Reading the interface of a minibinder, one replacement at a time

The target is a bacterial DUF1857 domain-containing protein, or possibly one domain of it: MTFEHIVQINDLTKPELPVLTRFQVWEGLVLRARRPDKFLVGVDDYEILDQGPAYLKRSLQLPGLQVVDEVTFWHEARIEYRTQPTATLPAATLVMDIEEPEPASLFVRFRYETASIENRGDSMPYDQYLEQAYVVTDIETIQIIRQLAETGVFC

The starting binder is a three-helix design of 71 residues: DDVLEEMLEKFEELMKEAAKDPSGLSTVYFSFKEYLLMYFLANPDVDPEEVEEVLEEMEDVFEEYMEKKNR

Predicted complex (target, then binder):
Amino acid sequence: MTFEHIVQINDLTKPELPVLTRFQVWEGLVLRARRPDKFLVGVDDYEILDQGPAYLKRSLQLPGLQVVDEVTFWHEARIEYRTQPTATLPAATLVMDIEEPEPASLFVRFRYETASIENRGDSMPYDQYLEQAYVVTDIETIQIIRQLAETGVFC
Amino acid sequence: DDVLEEMLEKFEELMKEAAKDPSGLSTVYFSFKEYLLMYFLANPDVDPEEVEEVLEEMEDVFEEYMEKKNR
């Protein structure tokens, strides 16, 4: 399954709305990786297993579910999450690209890739539920970043 | 299943908190459907009937909050 979703960051036709910079968007996306508890619903327990200048390895723990991923940063351009497969769960990737086709006209492109799950022989609409969650999560991510930027945290 | 009970309890708690914010109800609902599916995939011995019951309860709770929000 491959799913792509683009979220507009700045609506320059609405002058009453704060305009976020590429730096503020970037710092917010980095914070999402370092503080998944602030961004992801239901995530209360996580650990940074390893890190370097442009890299994290994380463990996210929910009741009955552990996710281990590796995150790679390309400064002010891209973040990539690669979820490790298990005996029961396929590998997955999420790539976030900051796009700026015109000055201050900022977008984030979210691209999700994983093996299709619909071969389990049940009636569950797995791909549909995943895509619904991706859309709302991406929008919430940008809303959280916007709220944090308003407090001056990314100045 | 103790995990499914804990999941529903947390879901209801988060839905109550999200009712304060118009955009939060959908985020909690769809995120918890994803969580339930990932849990079921990771734990194939879980009774699929229990998973369906949790899905139905989540939908009922979500619809109830959405009706209140339309006021």

The binder's second helix makes most of the contacts. It lies against a target helix carrying Y126, Y129, L130, A133 and V136, and also reaches the target's V41 and the stretch from L62 to L65. The first helix sits by the target's P63 and D44, and the third by its M124 and Y129. All structures and outcomes here come from computer prediction, with no experiment to confirm them. Each step makes replacements in the binder and is compared with the best design so far.

What does L14G + F40L do, given that L14 only grazes the target's V41 and G42, and F40 its R120, D122 and Y126? The design ranks about the same and is set aside. G14 has no steady contact, while L40 rests on the target's R120, M124 and Y126 and hydrogen-bonds to R120 through its backbone. Closer contact at one position and less at the other yield no net predicted gain.

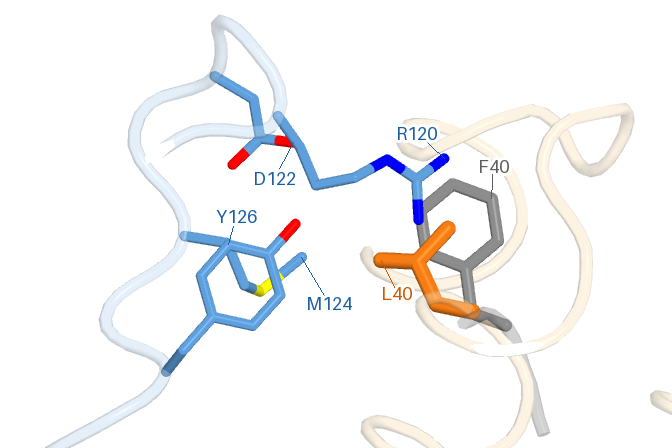
F40L beside the target's R120, M124 and Y126, with the old side chain gray, the new one orange and target residues blue. Dashes in these pictures mark polar contacts in a single prediction; the text follows the consensus of the predictions, so the two can differ.

L37 lies against the target's M124, Y126 and Y129, and E52 against M124. How does L37R + E52D fare? The pair is computed to be unfavorable and is dropped. R37 gains a salt bridge to the target's D127 and a hydrogen bond to the A115 backbone, and lies on I117, Y126 and L130, while D52 still meets M124. Taking a charge out of water and placing it among nonpolar side chains may cost more than those bonds repay.

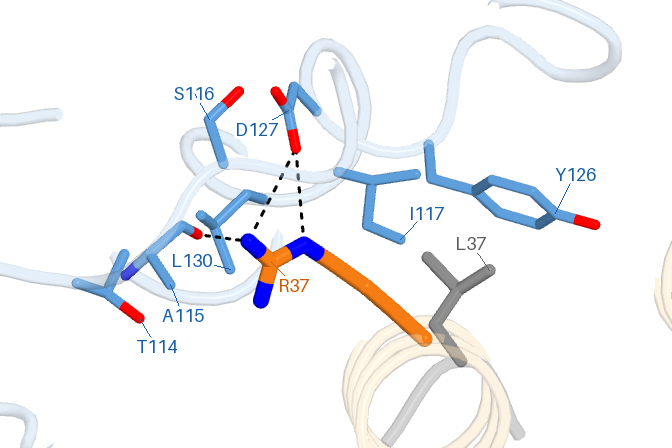
L37R among the target's A115, I117, Y126, D127 and L130.

What follows from M38L + L41Q, where M38 touches the target's L65 and L41 nestles among its L89, I117, R120 and Y126? Computed binding holds steady, and the starting design stays. L38 preserves the L65 contact, but Q41 retains only L89. Position 41 appears less demanding than its many neighbors suggest.

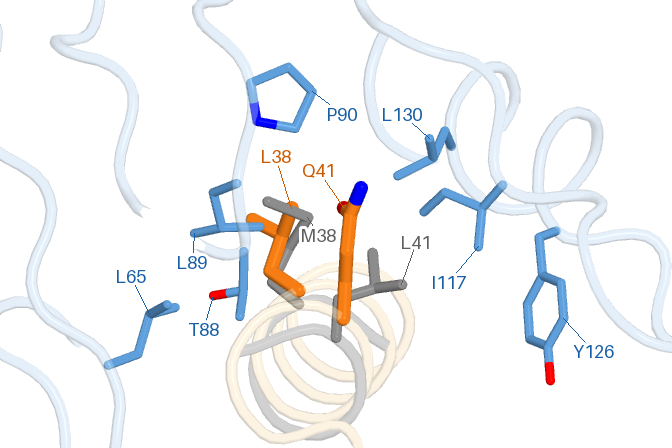
M38L and L41Q near the target's L65, L89 and I117.

E6 rests on the target's P63, and V51 has no steady partner. What is the effect of E6D + V51F? It is predicted to destabilize the complex and is not kept. F51 reaches the target's Y126, but the shorter D6 loses contact, and the binder's N43 trades a hydrogen bond to G64 for one to R120. A bulky ring might disturb the binder's own helix packing, though either replacement could be responsible.

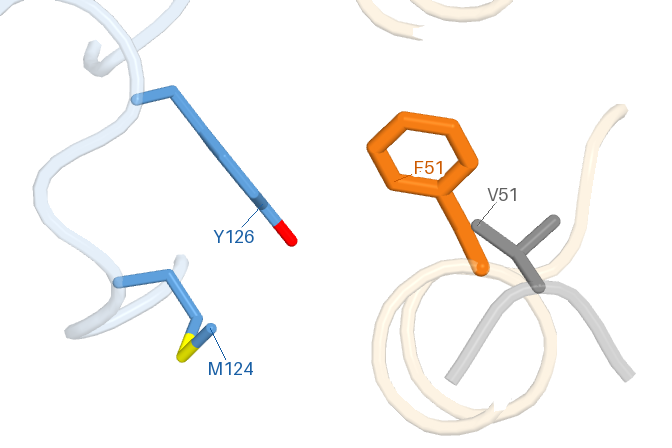
V51F with the target's M124 and Y126.

Y35 lies on the target's L62 and L65 and hydrogen-bonds to the P63 backbone, while L14 skims V41 and G42. Where does L14V + Y35F rank? It comes out about level, so nothing is carried forward. V14 remains marginal, and F35 settles against the target's V41, L62 and P63 without the hydrogen bond. The ring probably matters more than the hydroxyl on this nonpolar patch.

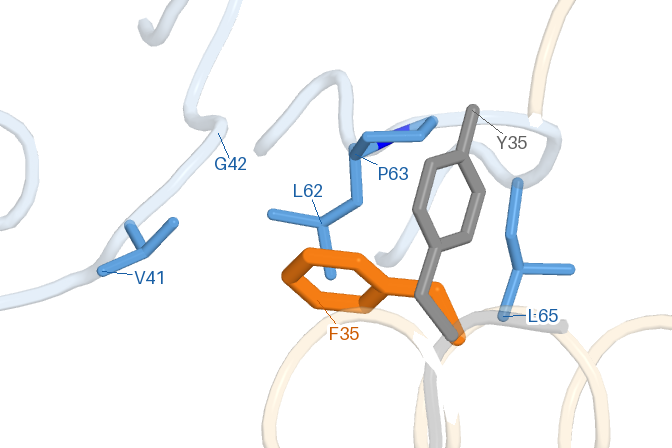
Y35F beside the target's V41, L62, P63 and L65.

How does the complex respond to F32R + L37F, with F32 on the target's V41 and L37 on its M124, Y126 and Y129? The prediction hardly moves, and the pair is left behind. Both new residues keep the old partners. Arginine's long stem can presumably cover a valine, and position 37 seems to have room for a larger nonpolar group.

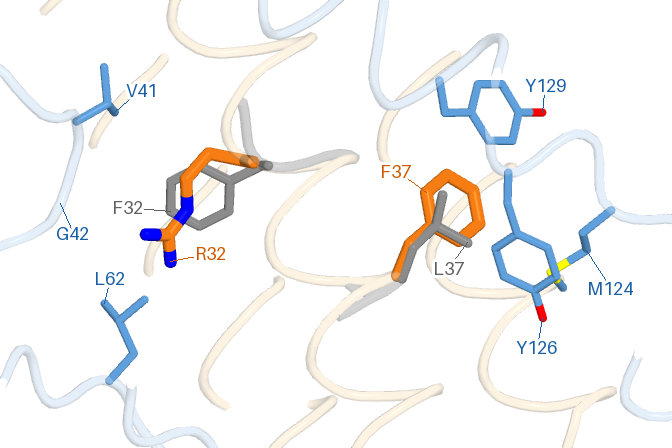
F32R and L37F with the target's V41, M124, Y126 and Y129.

F30 covers the target's Q132, A133 and V136, and E34 touches L130 and A133. What comes of F30Y + E34D? Computed binding goes down, and the pair is discarded. Y30 leaves A133 and D34 leaves L130, although the binder's K33 gains a hydrogen bond to the target's Q132. Aspartate brings its charge closer to the backbone and is a poor helix former, so it may suit this nonpolar surface less than glutamate does.

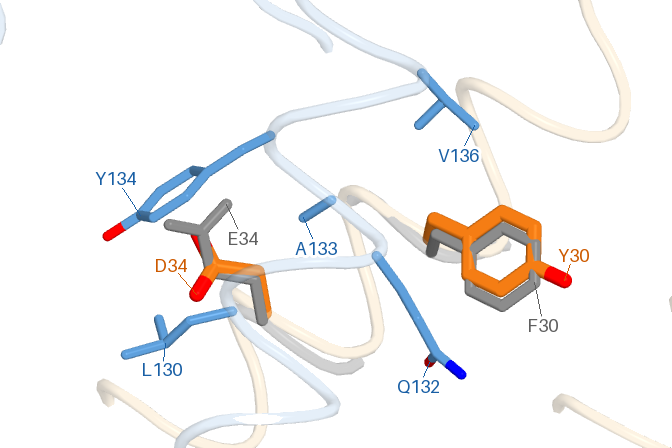
F30Y and E34D facing the target's L130, Q132, A133 and V136.

What about E34V + Y39F, where E34 meets the target's L130 and A133 and Y39 meets G64? The ranking is essentially unchanged, and the starting design stands. V34 and F39 touch the same residues as their predecessors. The charge at 34 and the hydroxyl at 39 both look dispensable, but removing them brings no predicted benefit here.

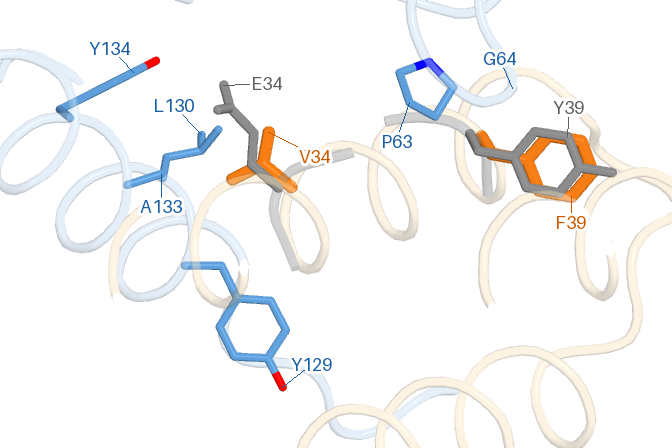
E34V and Y39F with the target's G64, L130 and A133.

K10 forms a salt bridge with the target's D44, and S23 brushes E140. How does K10H + S23P compare? It is computed to be neutral and is not adopted. H10 loses the bridge and only grazes the target's G42, while P23 stays at the fringe near E140. The bridge probably contributes little, as is common where water competes for the charges.

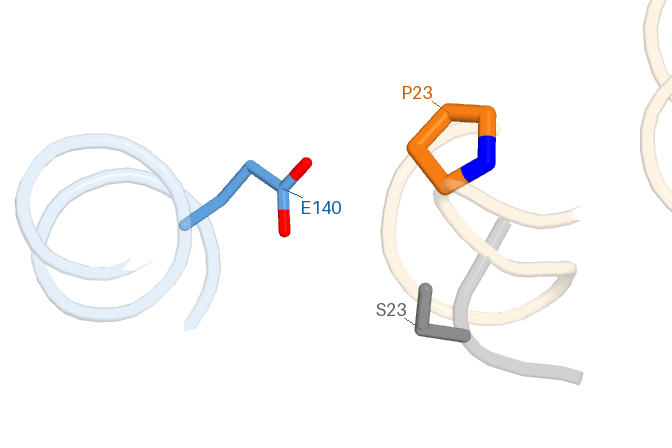
S23P near the target's E140, with the old binder laid onto the new pose.

What happens with F30Y + E52Q, given F30 on the target's Q132, A133 and V136 and E52 on its M124? Computed binding stays about the same, as does the best design so far. Y30 again gives up A133, and Q52 loosens its touch on M124. Since F30Y is tolerated here, E34D becomes the likelier cause of the earlier decline.

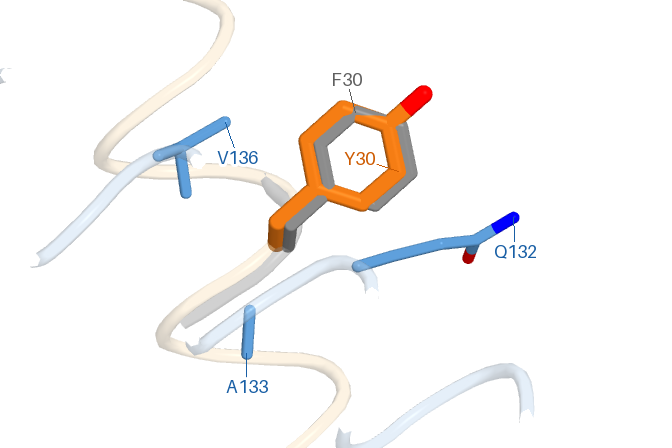
F30Y against the target's Q132, A133 and V136.

L37 touches the target's M124, Y126 and Y129, and L41 its L89, I117, R120 and Y126. What does L37M + L41R bring? The design ranks alongside the start and is set aside. M37 keeps both tyrosines, and R41 keeps L89 and I117. Near the end of the helix, position 41 may let a charged tip escape to water more easily than position 37 does.

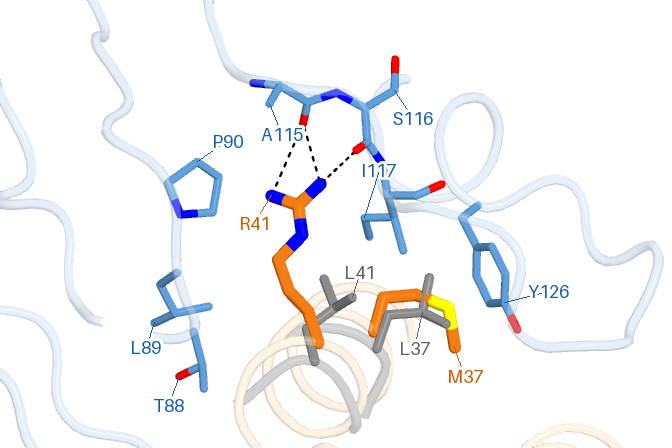
L37M and L41R near the target's L89, I117 and Y126.

S26 is just within reach of the target's V136, and E52 rests on M124. How does S26E + E52D turn out? It is predicted to stabilize the complex and becomes the best design so far. E26 remains peripheral, while D52 keeps M124 and hydrogen-bonds to the target's S123 and Y126. The binder's Y35 also moves its hydrogen bond from the target's P63 backbone to that of V41, a shift seen in neutral steps too. The shorter acid may be better placed for bonding, but E26 could help by favoring the helix. That E52D appears in this gain points to L37R as the cause of the earlier loss.

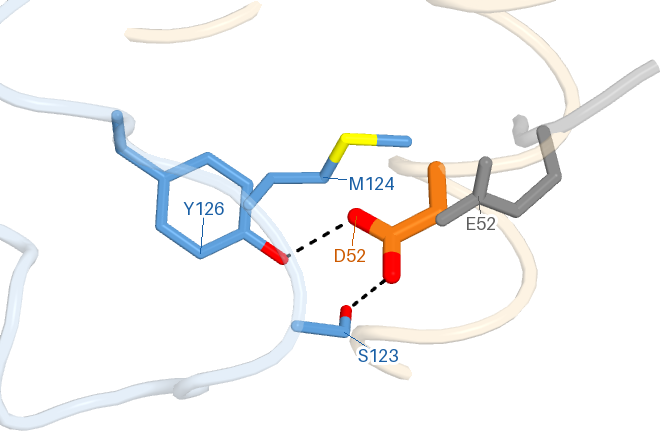
E52D with the target's S123, M124 and Y126.

In this new design, K33 lies on the target's Y129, and L55 on Y126 and Y129. What does K33F + L55I do? It ranks lower and is dropped. F33 merely skims Y129 and A133, and I55 shifts to M124 and Y126. The binder's M38 and L41 also lose the target's L65 and L89, respectively. Leaving Y129 less covered is a plausible cause.

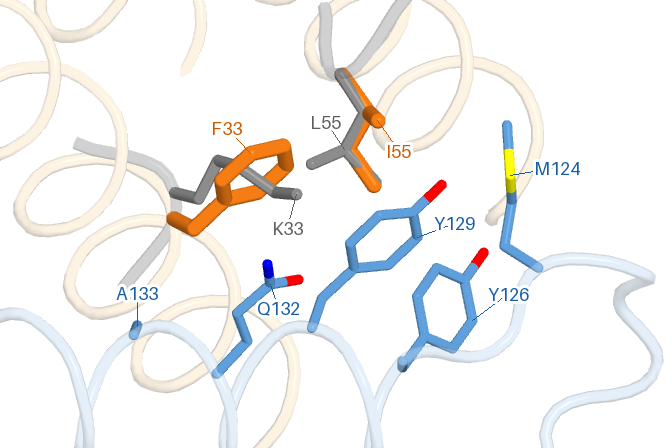
K33F and L55I around the target's M124, Y126, Y129 and A133.

And V46F + L55M, where V46 grazes the target's R120 and L55 spans Y126 and Y129? This pair is computed to be unfavorable, so it is not kept. F46 gets no firmer hold on R120, and M55 touches M124 and Y129 but leaves Y126. Each replacement at 55 gives up one of the tyrosines, suggesting that leucine's shape fits between them, though neither is tested alone.

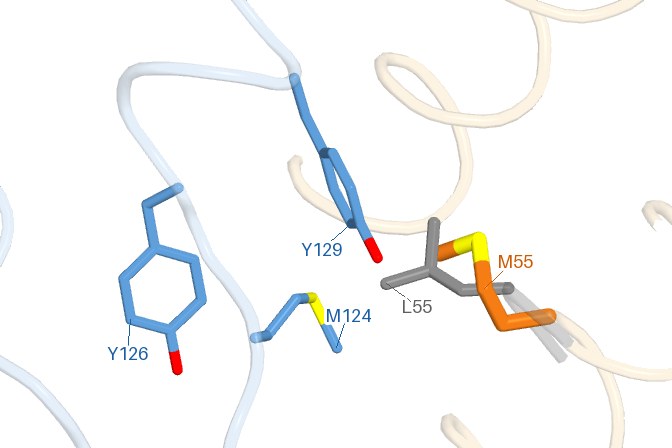
L55M beside the target's M124, Y126 and Y129.

E34 now leans on the target's Y134, and K69 has no steady contact. What results from E34I + K69A? Computed binding goes up, and both replacements are carried forward. I34 fits against the target's L130, A133, Y134 and T137, and the binder's Y35 regains L65. Isoleucine probably fills this largely nonpolar surface better than glutamate, aspartate or the smaller valine. A69 makes no contact, although an indirect contribution cannot be excluded.

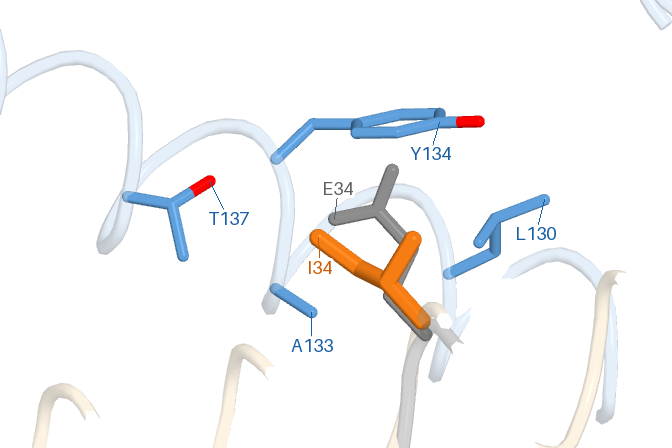
E34I among the target's L130, A133, Y134 and T137.

F30 covers the target's Q132, A133 and V136, while D52 touches M124 and hydrogen-bonds to Y126. What is the effect of F30A + D52E? The ranking barely changes, and the best design so far is retained. A30 still meets A133 and V136, and E52 keeps M124 without the hydrogen bond. Neither the ring nor that bond looks essential, which cautions against crediting D52 alone for the earlier gain.

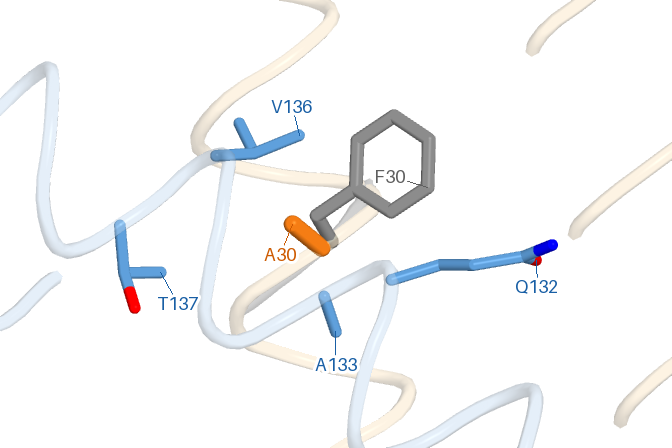
F30A opposite the target's Q132, A133 and V136.

The best design overall carries S26E + E34I + E52D + K69A, ranks higher than the start and has a confidently predicted interface: DDVLEEMLEKFEELMKEAAKDPSGLETVYFSFKIYLLMYFLANPDVDPEEVDEVLEEMEDVFEEYMEKANR

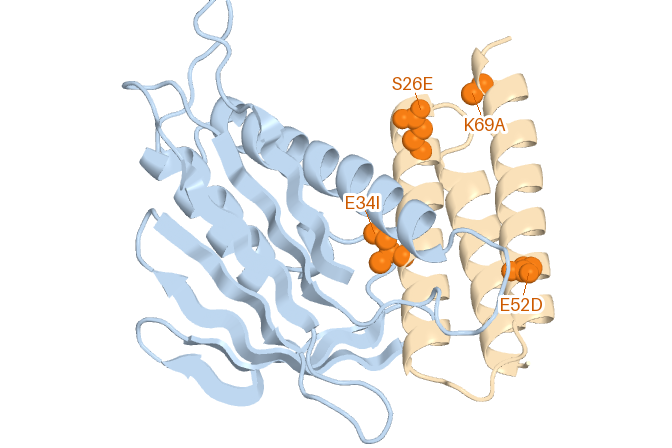
The whole final complex, with the target pale blue, the binder pale orange and the side chains that differ from the start as orange spheres.

For this target, the predictions favor a helix that presents nonpolar side chains at the center of the site. At binder position 34, they favor isoleucine against the target's L130, A133, Y134 and T137. Position 37 takes leucine, methionine or phenylalanine against the target's Y126 and Y129, and leucine at 55 covers the same tyrosines. An aromatic ring at 35 and leucine or methionine at 38 serve the target's patch around V41, L62 and L65. Aspartate at 52 with glutamate at 26 is favored as a pair, while positions 10, 30, 32 and 41 accept quite different side chains.

The predictions disfavor designs with arginine at 37, aspartate at 34, phenylalanine at 33, 46 or 51, or isoleucine or methionine at 55, though each is seen only alongside a second replacement. They favor a close nonpolar fit at the center over an added salt bridge or bulk for its own sake.